The target is a DUF1801 domain-containing protein from Staphylococcus, or possibly one domain of it. Its binding site spans a beta sheet, a neighbouring helix and the surrounding loops.

Target sequence: MESTDVIVQKNGTFILGFSKAKPHFAVAPEKHTLDTFAKEIEKTGYQMTKMFMKIKWTDEVNYTLLYDIIDFNIHDKKDSRFFWRQ

The starting design was a 93-residue minibinder: SLEELLAMLSPEMRKLLQVLLDLRDYLEKKGYEVDIVTAEEASEEMAEFAKEMAQALAEDEDDDEEEEDEEGAIKSIMPFMFFITVRPRRRNQ

In silico complex, binder last:
């Protein structure tokens, strides 16, 4: 039986999703990462849902937060053969 | 030129694209192969997530709800949805 655990994803691994929205854009780093960074996101002042955080077009983009999220995702997923976190 | 293309975009799209490019540069400096893809280009693995994200955005965003169907709202969001993916560099590739 072949499972997703043994299939190497040719599209690589998902790190972040983005979408234009009305007063903001949304950043979706997967639920586990979002939950891990919930306090830091709140301290930055961005709103957050279960799936994404919101950066208003008028907000300053906190690249330190984004880099930290990226670094966490890379480290947490470095041995994964999956596109999505399991 | 890239500068001319950026000048043609709305301020919001310029800001979003600049963020995407900044993050790509960060990841490339760390040694990863980076892809930025739209939801339109998304693989099957991404398509379900893209629909979920679009649905969540449609429910959250509409402050003047005209009772349009959810499918139409999702279709309007998908062209403006982007994913950053990475592949680690492999020695025997």
């Amino acid at each position: 039986m072949e499972s997703t655990d043994v299939i190497v994803q040719k599209n690589g691994t998902f790190i972040l999703g983005f979408s234009k929205a009305k007063p903001h854009f949304a950043v979706a780093p997967e639920k586990h990462t979002l939950d891990t960074f919930a306090k830091e996101i709140e301290k930055t002042g961005y709103q957050m849902t279960k799936m994404f955080m919101k950066i208003k077009w008028t907000d300053e983009v906190n690249y330190t937060l984004l880099y930290d999220i990226i670094d966490f995702n890379i480290h947490d997923k470095k041995d994964s053969r999956f596109f999505w976190r399991q | 030129s890239l500068e001319e293309l950026l000048a043609m975009l709305s301020p919001e799209m310029r800001k979003l694209l600049q963020v995407l490019l900044d993050l790509r540069d960060y990841l490339e400096k760390k040694g990863y192969e980076v892809d930025i893809v739209t939801a339109e280009e998304a693989s099957e693995e991404m398509a379900e997530f893209a629909k979920e994200m679009a649905q969540a955005l449609a429910e959250d965003e509409d402050d003047d709800e005209e009772e349009e169907d959810e499918e139409g709202a999702i279709k309007s969001i998908m062209p403006f949805m982007f994913f950053i993916t990475v592949r680690p560099r492999r020695r025997n590739q």

All structures and effects described here were computed, not measured. Edited residues always belong to the binder, and edits were carried forward only when they produced a new running best.

Round 1 tried Phe80Asp + Val86Ala. Phe80 made a backbone hydrogen bond with target Lys20, and Val86 made one with target Thr13 while touching Ile15. The predicted effect was neutral. Both replacements kept those contacts, which makes sense for strand pairing, since it runs through the main chain.

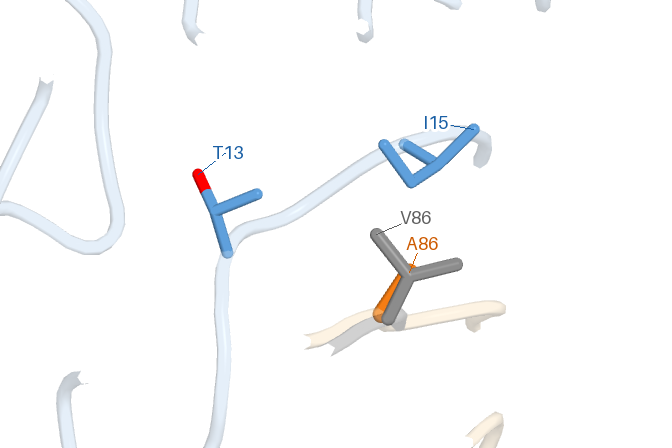
Val86Ala beside target Thr13 and Ile15, with the old side chain gray, the new one orange and target residues blue. Each close-up shows one of several predicted models, with close polar atoms joined by dashes; only those that persist from model to model count as bonds in the text.

Round 2 was Glu45Asp + Met53Leu. Glu45 lay against target Phe83 and bonded to Trp84, while Met53 reached target Phe18, Ala26, Ala28 and Met51. The design scored level with the running best. Asp45 kept only the hydrogen bond, and Leu53 traded target Phe18 and Ala26 for Phe52, apparently an even exchange overall.

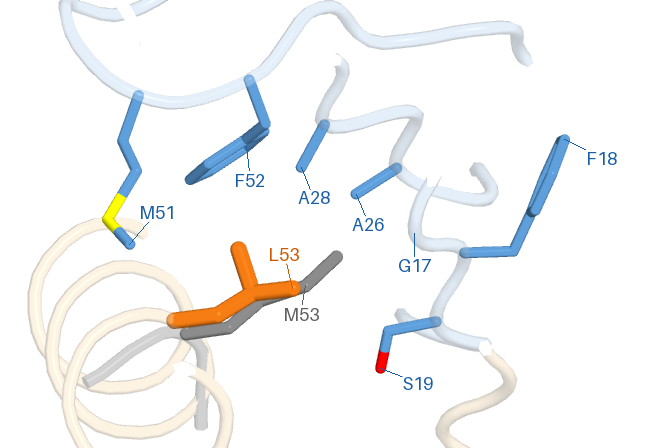
Met53Leu with target Phe18, Ala26, Ala28, Met51 and Phe52.

Leu23Phe + Tyr26Phe + Ile84Met followed in round 3. Leu23 sat among target Phe18, Tyr63, Leu66, Tyr67 and Ile70. Tyr26 touched target Tyr67 and Ile70 and hydrogen-bonded to Asp71, and Ile84 paired with target Ile15 and Leu16 beside Phe18. The predicted effect was negative. The binder moved, Phe26 retained only target Tyr67, and Met84 paired with target Ile7 and Gln9 instead. Extra bulk at 23 or the missing hydroxyl at 26 may have unsettled the fit.

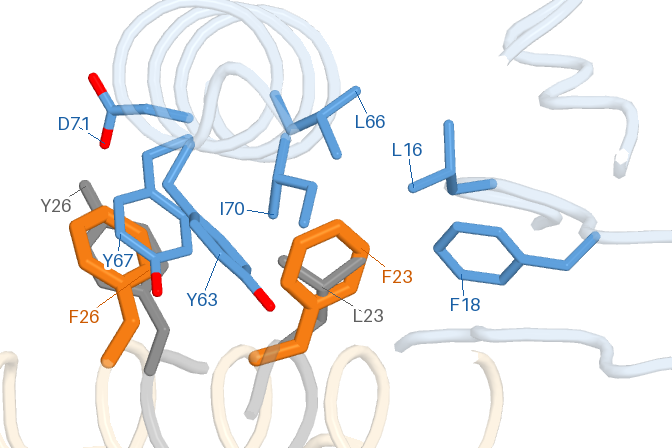
Leu23Phe and Tyr26Phe near target Phe18, Tyr63, Tyr67, Ile70 and Asp71.

Round 4 combined Met13Ile + Leu23Val, changing a residue next to target Lys20 and the leucine between the target's sheet and helix. There was no real predicted change. Ile13 still met target Lys20, while Val23 reached only target Leu66 and Ile70. Binder Val19 picked up target Phe18, perhaps compensating for the smaller side chain.

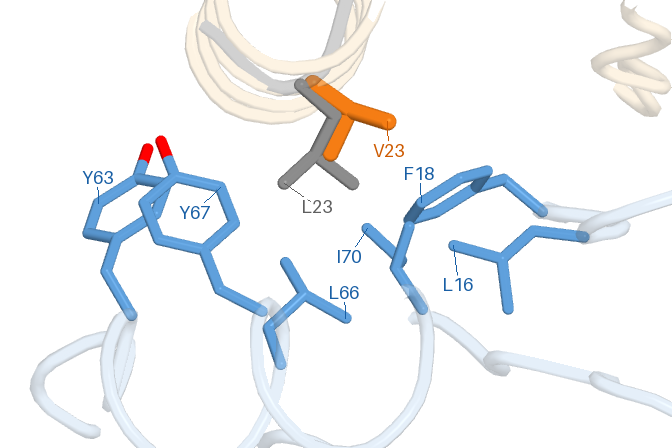
Leu23Val among target Phe18, Tyr63, Leu66, Tyr67 and Ile70.

In round 5, Ile84Met + Val86Thr altered the strand running along target Thr13, Ile15 and Leu16. It scored about the same as the running best. Met84 kept its backbone bonds but lost target Phe18, and Thr86 added a hydrogen bond to the backbone of target Thr13. Methionine at 84 could therefore pair normally, suggesting it was not the sole cause of the movement in round 3.

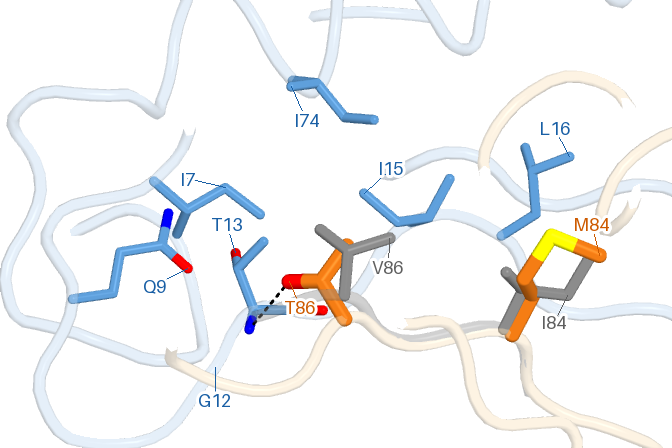
Val86Thr and Ile84Met along target Thr13, Ile15 and Leu16.

Round 6 brought Leu20Ile + Met53Phe + Leu57Val. Leu20 touched target Phe18, Leu57 touched target Phe52, and Met53 lay across the target's sheet. The predicted effect was positive, making this the running best. Ile20 and Val57 kept their partners, while Phe53 held methionine's contacts and added target Gly17, Ser19 and Phe52. A flat ring plausibly suits a surface floored by glycine and alanines, although the edits were not separated.

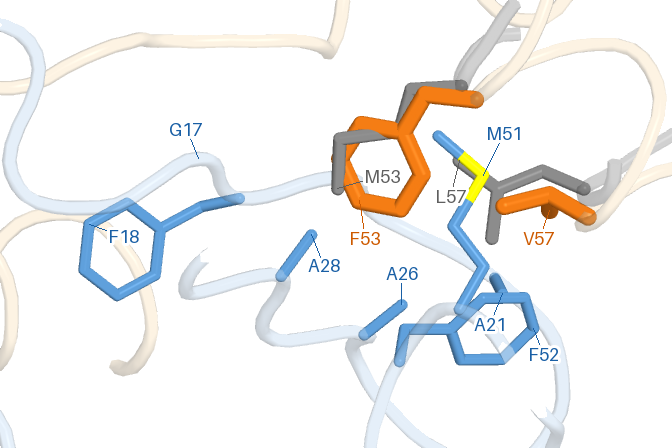
Met53Phe and Leu57Val facing target Gly17, Phe18, Ala26, Ala28, Met51 and Phe52.

Round 7 tested Tyr32Phe + Val86Ala, at residues touching target Ile74 and target Thr13 and Ile15, respectively. The predicted effect was negligible. Both kept their contacts, so the tyrosine's hydroxyl and the valine's branch seemed dispensable.

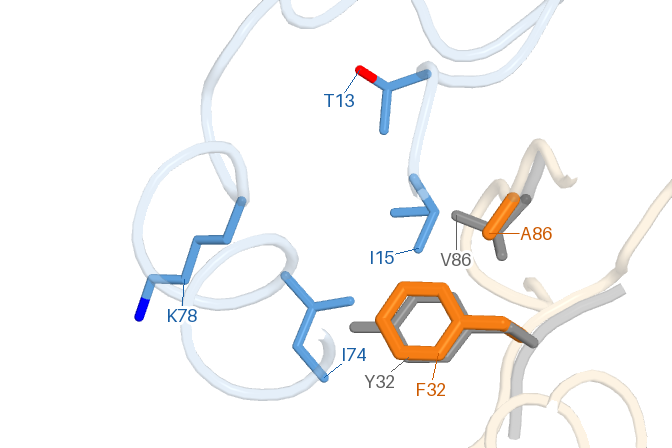
Val86Ala and Tyr32Phe with target Thr13, Ile15 and Ile74.

Round 8 made Met46Leu + Val86Ala. In the running best, Met46 had no consistent partner, and Val86 still adjoined target Thr13 and Ile15. This design scored above it and took its place. Leu46 settled against target Phe14, Phe83 and Trp84, Ala86 kept valine's contacts, and binder Leu27 and Ile84 gained contact with target Ile15. Since Val86Ala had appeared in neutral rounds, the likelier contributor was leucine, which is less flexible than methionine and may nest better among aromatic rings.

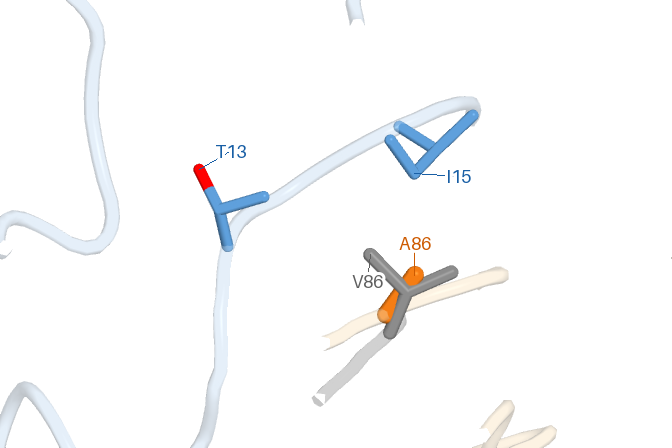
Val86Ala against target Thr13 and Ile15.

Arg14Gln + Leu16Met came in round 9. Arg14 made no regular contact, whereas Leu16 touched target Phe18, Lys20, Phe25 and Trp57. The result was essentially a tie. Gln14 stayed out of the interface, and Met16 swapped target Lys20 for Ser19 while keeping the aromatic partners. Either hydrophobic side chain seemed to serve.

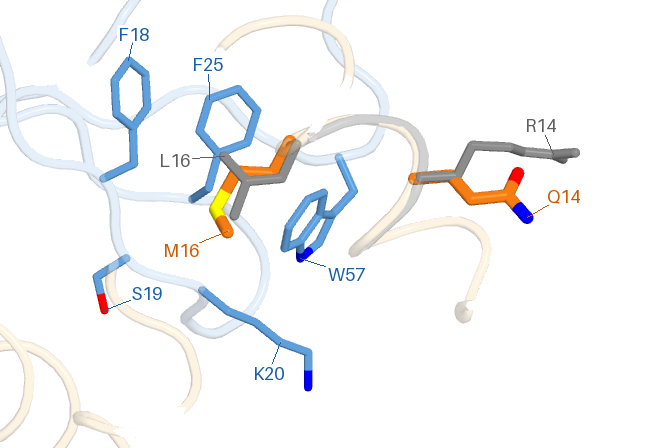
Leu16Met and Arg14Gln, with target Phe18, Ser19, Lys20, Phe25 and Trp57.

Round 10 was Tyr32Ser + Leu46Val + Ile84Tyr. Tyr32 covered target Ile74, Leu46 filled the aromatic cluster, and Ile84 rested against target Ile15 and Phe18. The design scored far below the running best. Ser32 hardly reached its partner, and Val46 kept only target Phe83. Tyr84 extended to target Ile70, which binder Leu23 and Tyr26 lost as the binder repositioned. Crowding at 84 and lost coverage at 32 and 46 could all have contributed.

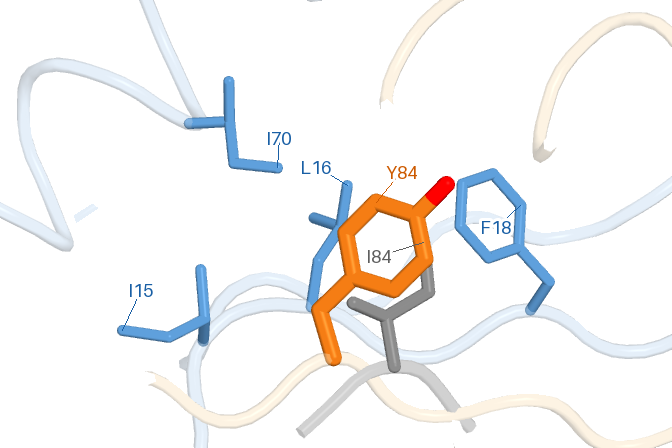
Ile84Tyr among target Ile15, Leu16, Phe18 and Ile70.

Round 11 introduced Glu65Leu + Met81Gln. Glu65 sat in a loop without a lasting target contact, and Met81 lay against target Ser19. The predicted effect was positive, and the pair joined the running best. Leu65 also stayed clear of the target, and Gln81 still touched target Ser19, so the contacts do not explain the gain.

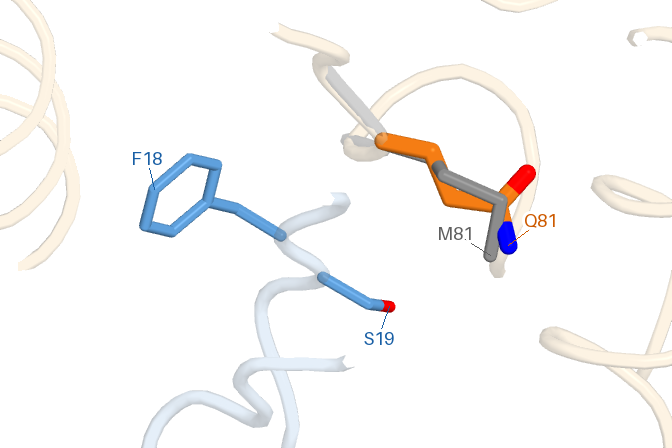
Met81Gln beside target Phe18 and Ser19.

In round 12, Phe49Tyr + Phe53Met changed neighbouring rings on the binder's third helix. Phe49 touched target Phe14, Ala28, Met51 and Trp84, and Phe53 spread over the sheet. A strongly negative effect was predicted. The binder sat differently, with Tyr49 against target Phe83 and Trp84, and Met53 against target Met51 and Trp84. Methionine had reached the sheet in the starting design, so the added hydroxyl, costly to bury, may have helped dislodge the helix.

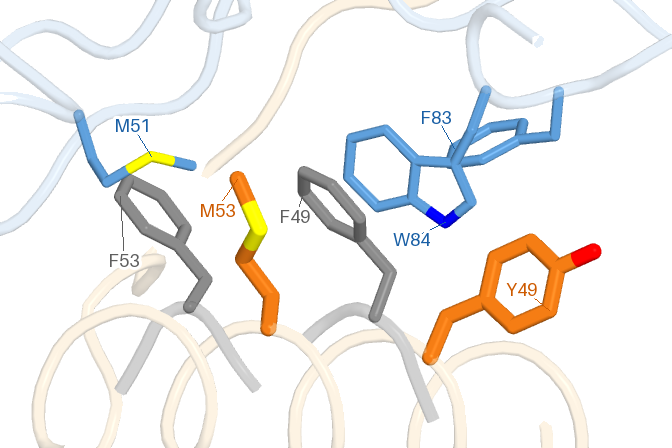
Phe53Met and Phe49Tyr near target Met51, Phe83 and Trp84, with the earlier binder overlaid on the new pose.

Round 13 paired Lys30Met + Glu52Asp. Lys30 formed a salt bridge with target Asp71 and touched Ile74, while Glu52 only grazed target Met51. This scored far below the running best. Uncharged Met30 could not form the bridge, and Asp52 merely brushed target Trp84. Losing the charge pair probably hurt, and aspartate is also a poorer helix former than glutamate.

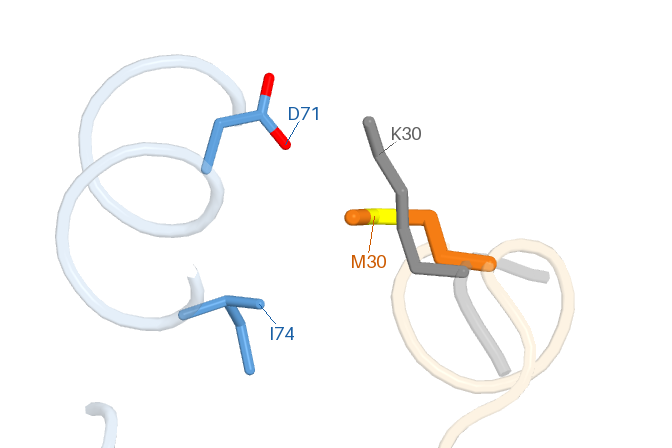
Lys30Met with target Asp71 and Ile74.

Round 14 tried Phe53Leu + Phe83Leu, replacing the ring over the target's sheet and a strand residue touching target Phe14 and Gly17. The predicted effect was large and negative. In a displaced pose, Leu53 met only target Trp84, and Leu83 only target Phe14. Leucine at 53 had matched methionine in round 2, so the drop may reflect giving up phenylalanine's wider coverage at both positions together.

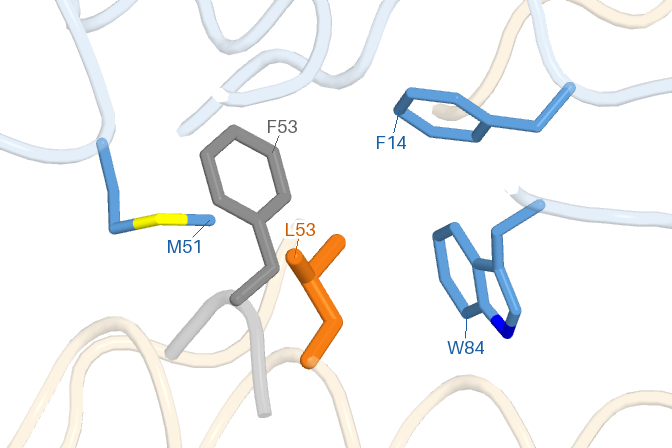
Phe53Leu with target Phe14, Met51 and Trp84, the earlier binder superimposed on the new pose.

Lys30Phe + Phe53Ala + Asp60Asn made up round 15. Lys30 paired with target Asp71, Phe53 covered the sheet, and Asp60 touched target Phe52 and formed a salt bridge with Lys54. The design fell far below the running best. The binder shifted, leaving Phe30 without a regular partner, Ala53 by target Trp84, and Asn60 by target Thr49 and Lys50. With both salt bridges and the central ring gone, any of the edits could have been responsible.

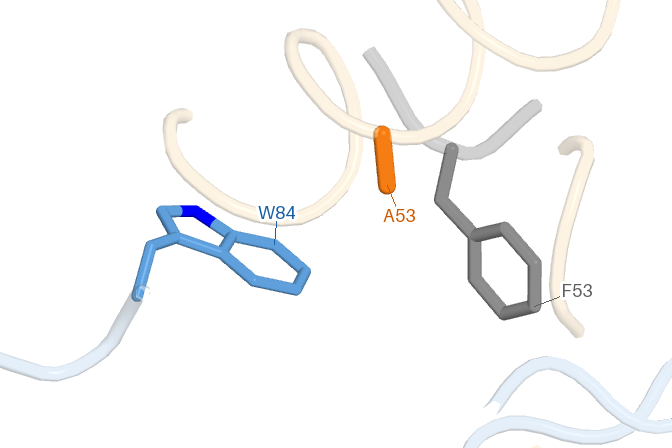
Phe53Ala and target Trp84, with the earlier binder laid over the new pose.

Round 16 was Asp60Leu + Thr85Asn. Asp60 held its bridge to target Lys54, and Thr85 lay against target Phe83. The predicted effect was strongly negative. The docking changed, with Leu60 touching target Lys50 and Asn85 bonding to the backbone of target Asn11. The missing charge is one likely cause, and asparagine also favors strands less than threonine does.

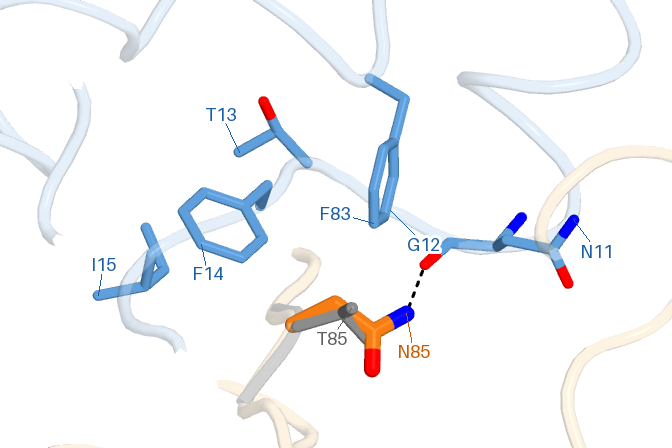
Thr85Asn near target Asn11, Thr13, Phe14 and Phe83.

Round 17 combined Glu12Leu + Glu45Arg + Phe49His. Glu12 touched target Trp57, Glu45 touched target Phe83, and Phe49 sat between target Phe14, Ala28, Met51 and Trp84. It scored far below the running best. Leu12 kept its partner, Arg45 turned to target Asn11, and His49 retained only target Trp84. As in round 12, a more polar ring seemed ill suited to this hydrophobic spot, though the charge reversal at 45 may also have mattered.

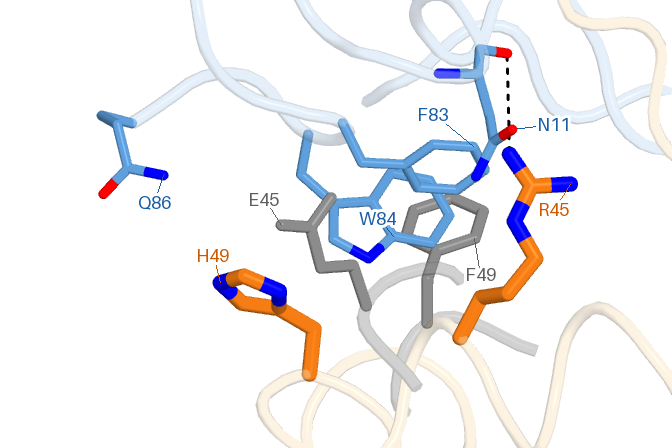
Phe49His and Glu45Arg near target Asn11, Phe83 and Trp84, with the earlier binder overlaid on the new pose.

Round 18 tested Lys30Met + Ala56Leu, changing the lysine paired with target Asp71 and an alanine against target Met51 and Phe52. The predicted effect was negative, though milder than in round 13. Leu56 kept alanine's partners, while Met30 only skimmed target Asp71 and Ile74. The lost salt bridge was again a likely cause. Binder Leu46 also lost target Phe14, as it had throughout rounds 12 to 17, so that loss may reflect a generally disturbed fit.

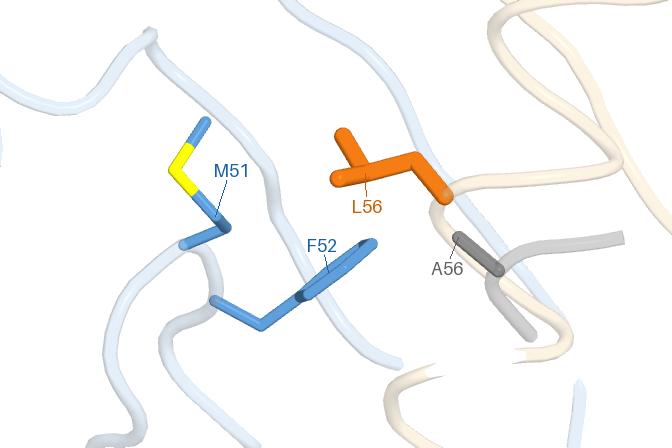
Ala56Leu against target Met51 and Phe52.

The best design overall came from round 11 and carried Leu20Ile + Met46Leu + Met53Phe + Leu57Val + Glu65Leu + Met81Gln + Val86Ala. It scored far above the start, with a confidently predicted interface.

Final sequence: SLEELLAMLSPEMRKLLQVILDLRDYLEKKGYEVDIVTAEEASEELAEFAKEFAQAVAEDEDDDLEEEDEEGAIKSIMPFQFFITARPRRRNQ

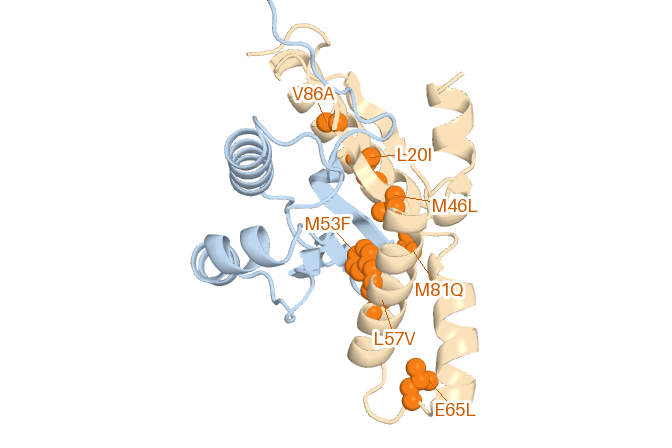
The final complex, with the target pale blue, the binder pale orange and the side chains that differ from the start as orange spheres.

For this target, the predictions favor a binder strand, around positions 80 to 86, that pairs through its backbone with the target between Thr13 and Lys20. Its end positions tolerated varied side chains, while the best design kept Phe83, Ile84 and Thr85 in the middle. On one side, they favor binder Leu46, Phe49 and Phe53 covering the target's sheet, Met51 and Trp84. On the other, they favor medium-sized hydrophobic residues at binder 16 and 23 near target Phe18, Tyr26 bonding to target Asp71, and a ring at 32 over target Ile74. They also favor a positive charge at binder 30 for target Asp71 and a negative one at 60 for target Lys54.

The changes to avoid, each seen only alongside other edits, are neutralizing either charge, putting a polar ring at 49, shrinking 46 or the ring at 53, and forcing an aromatic side chain into 23 or 84.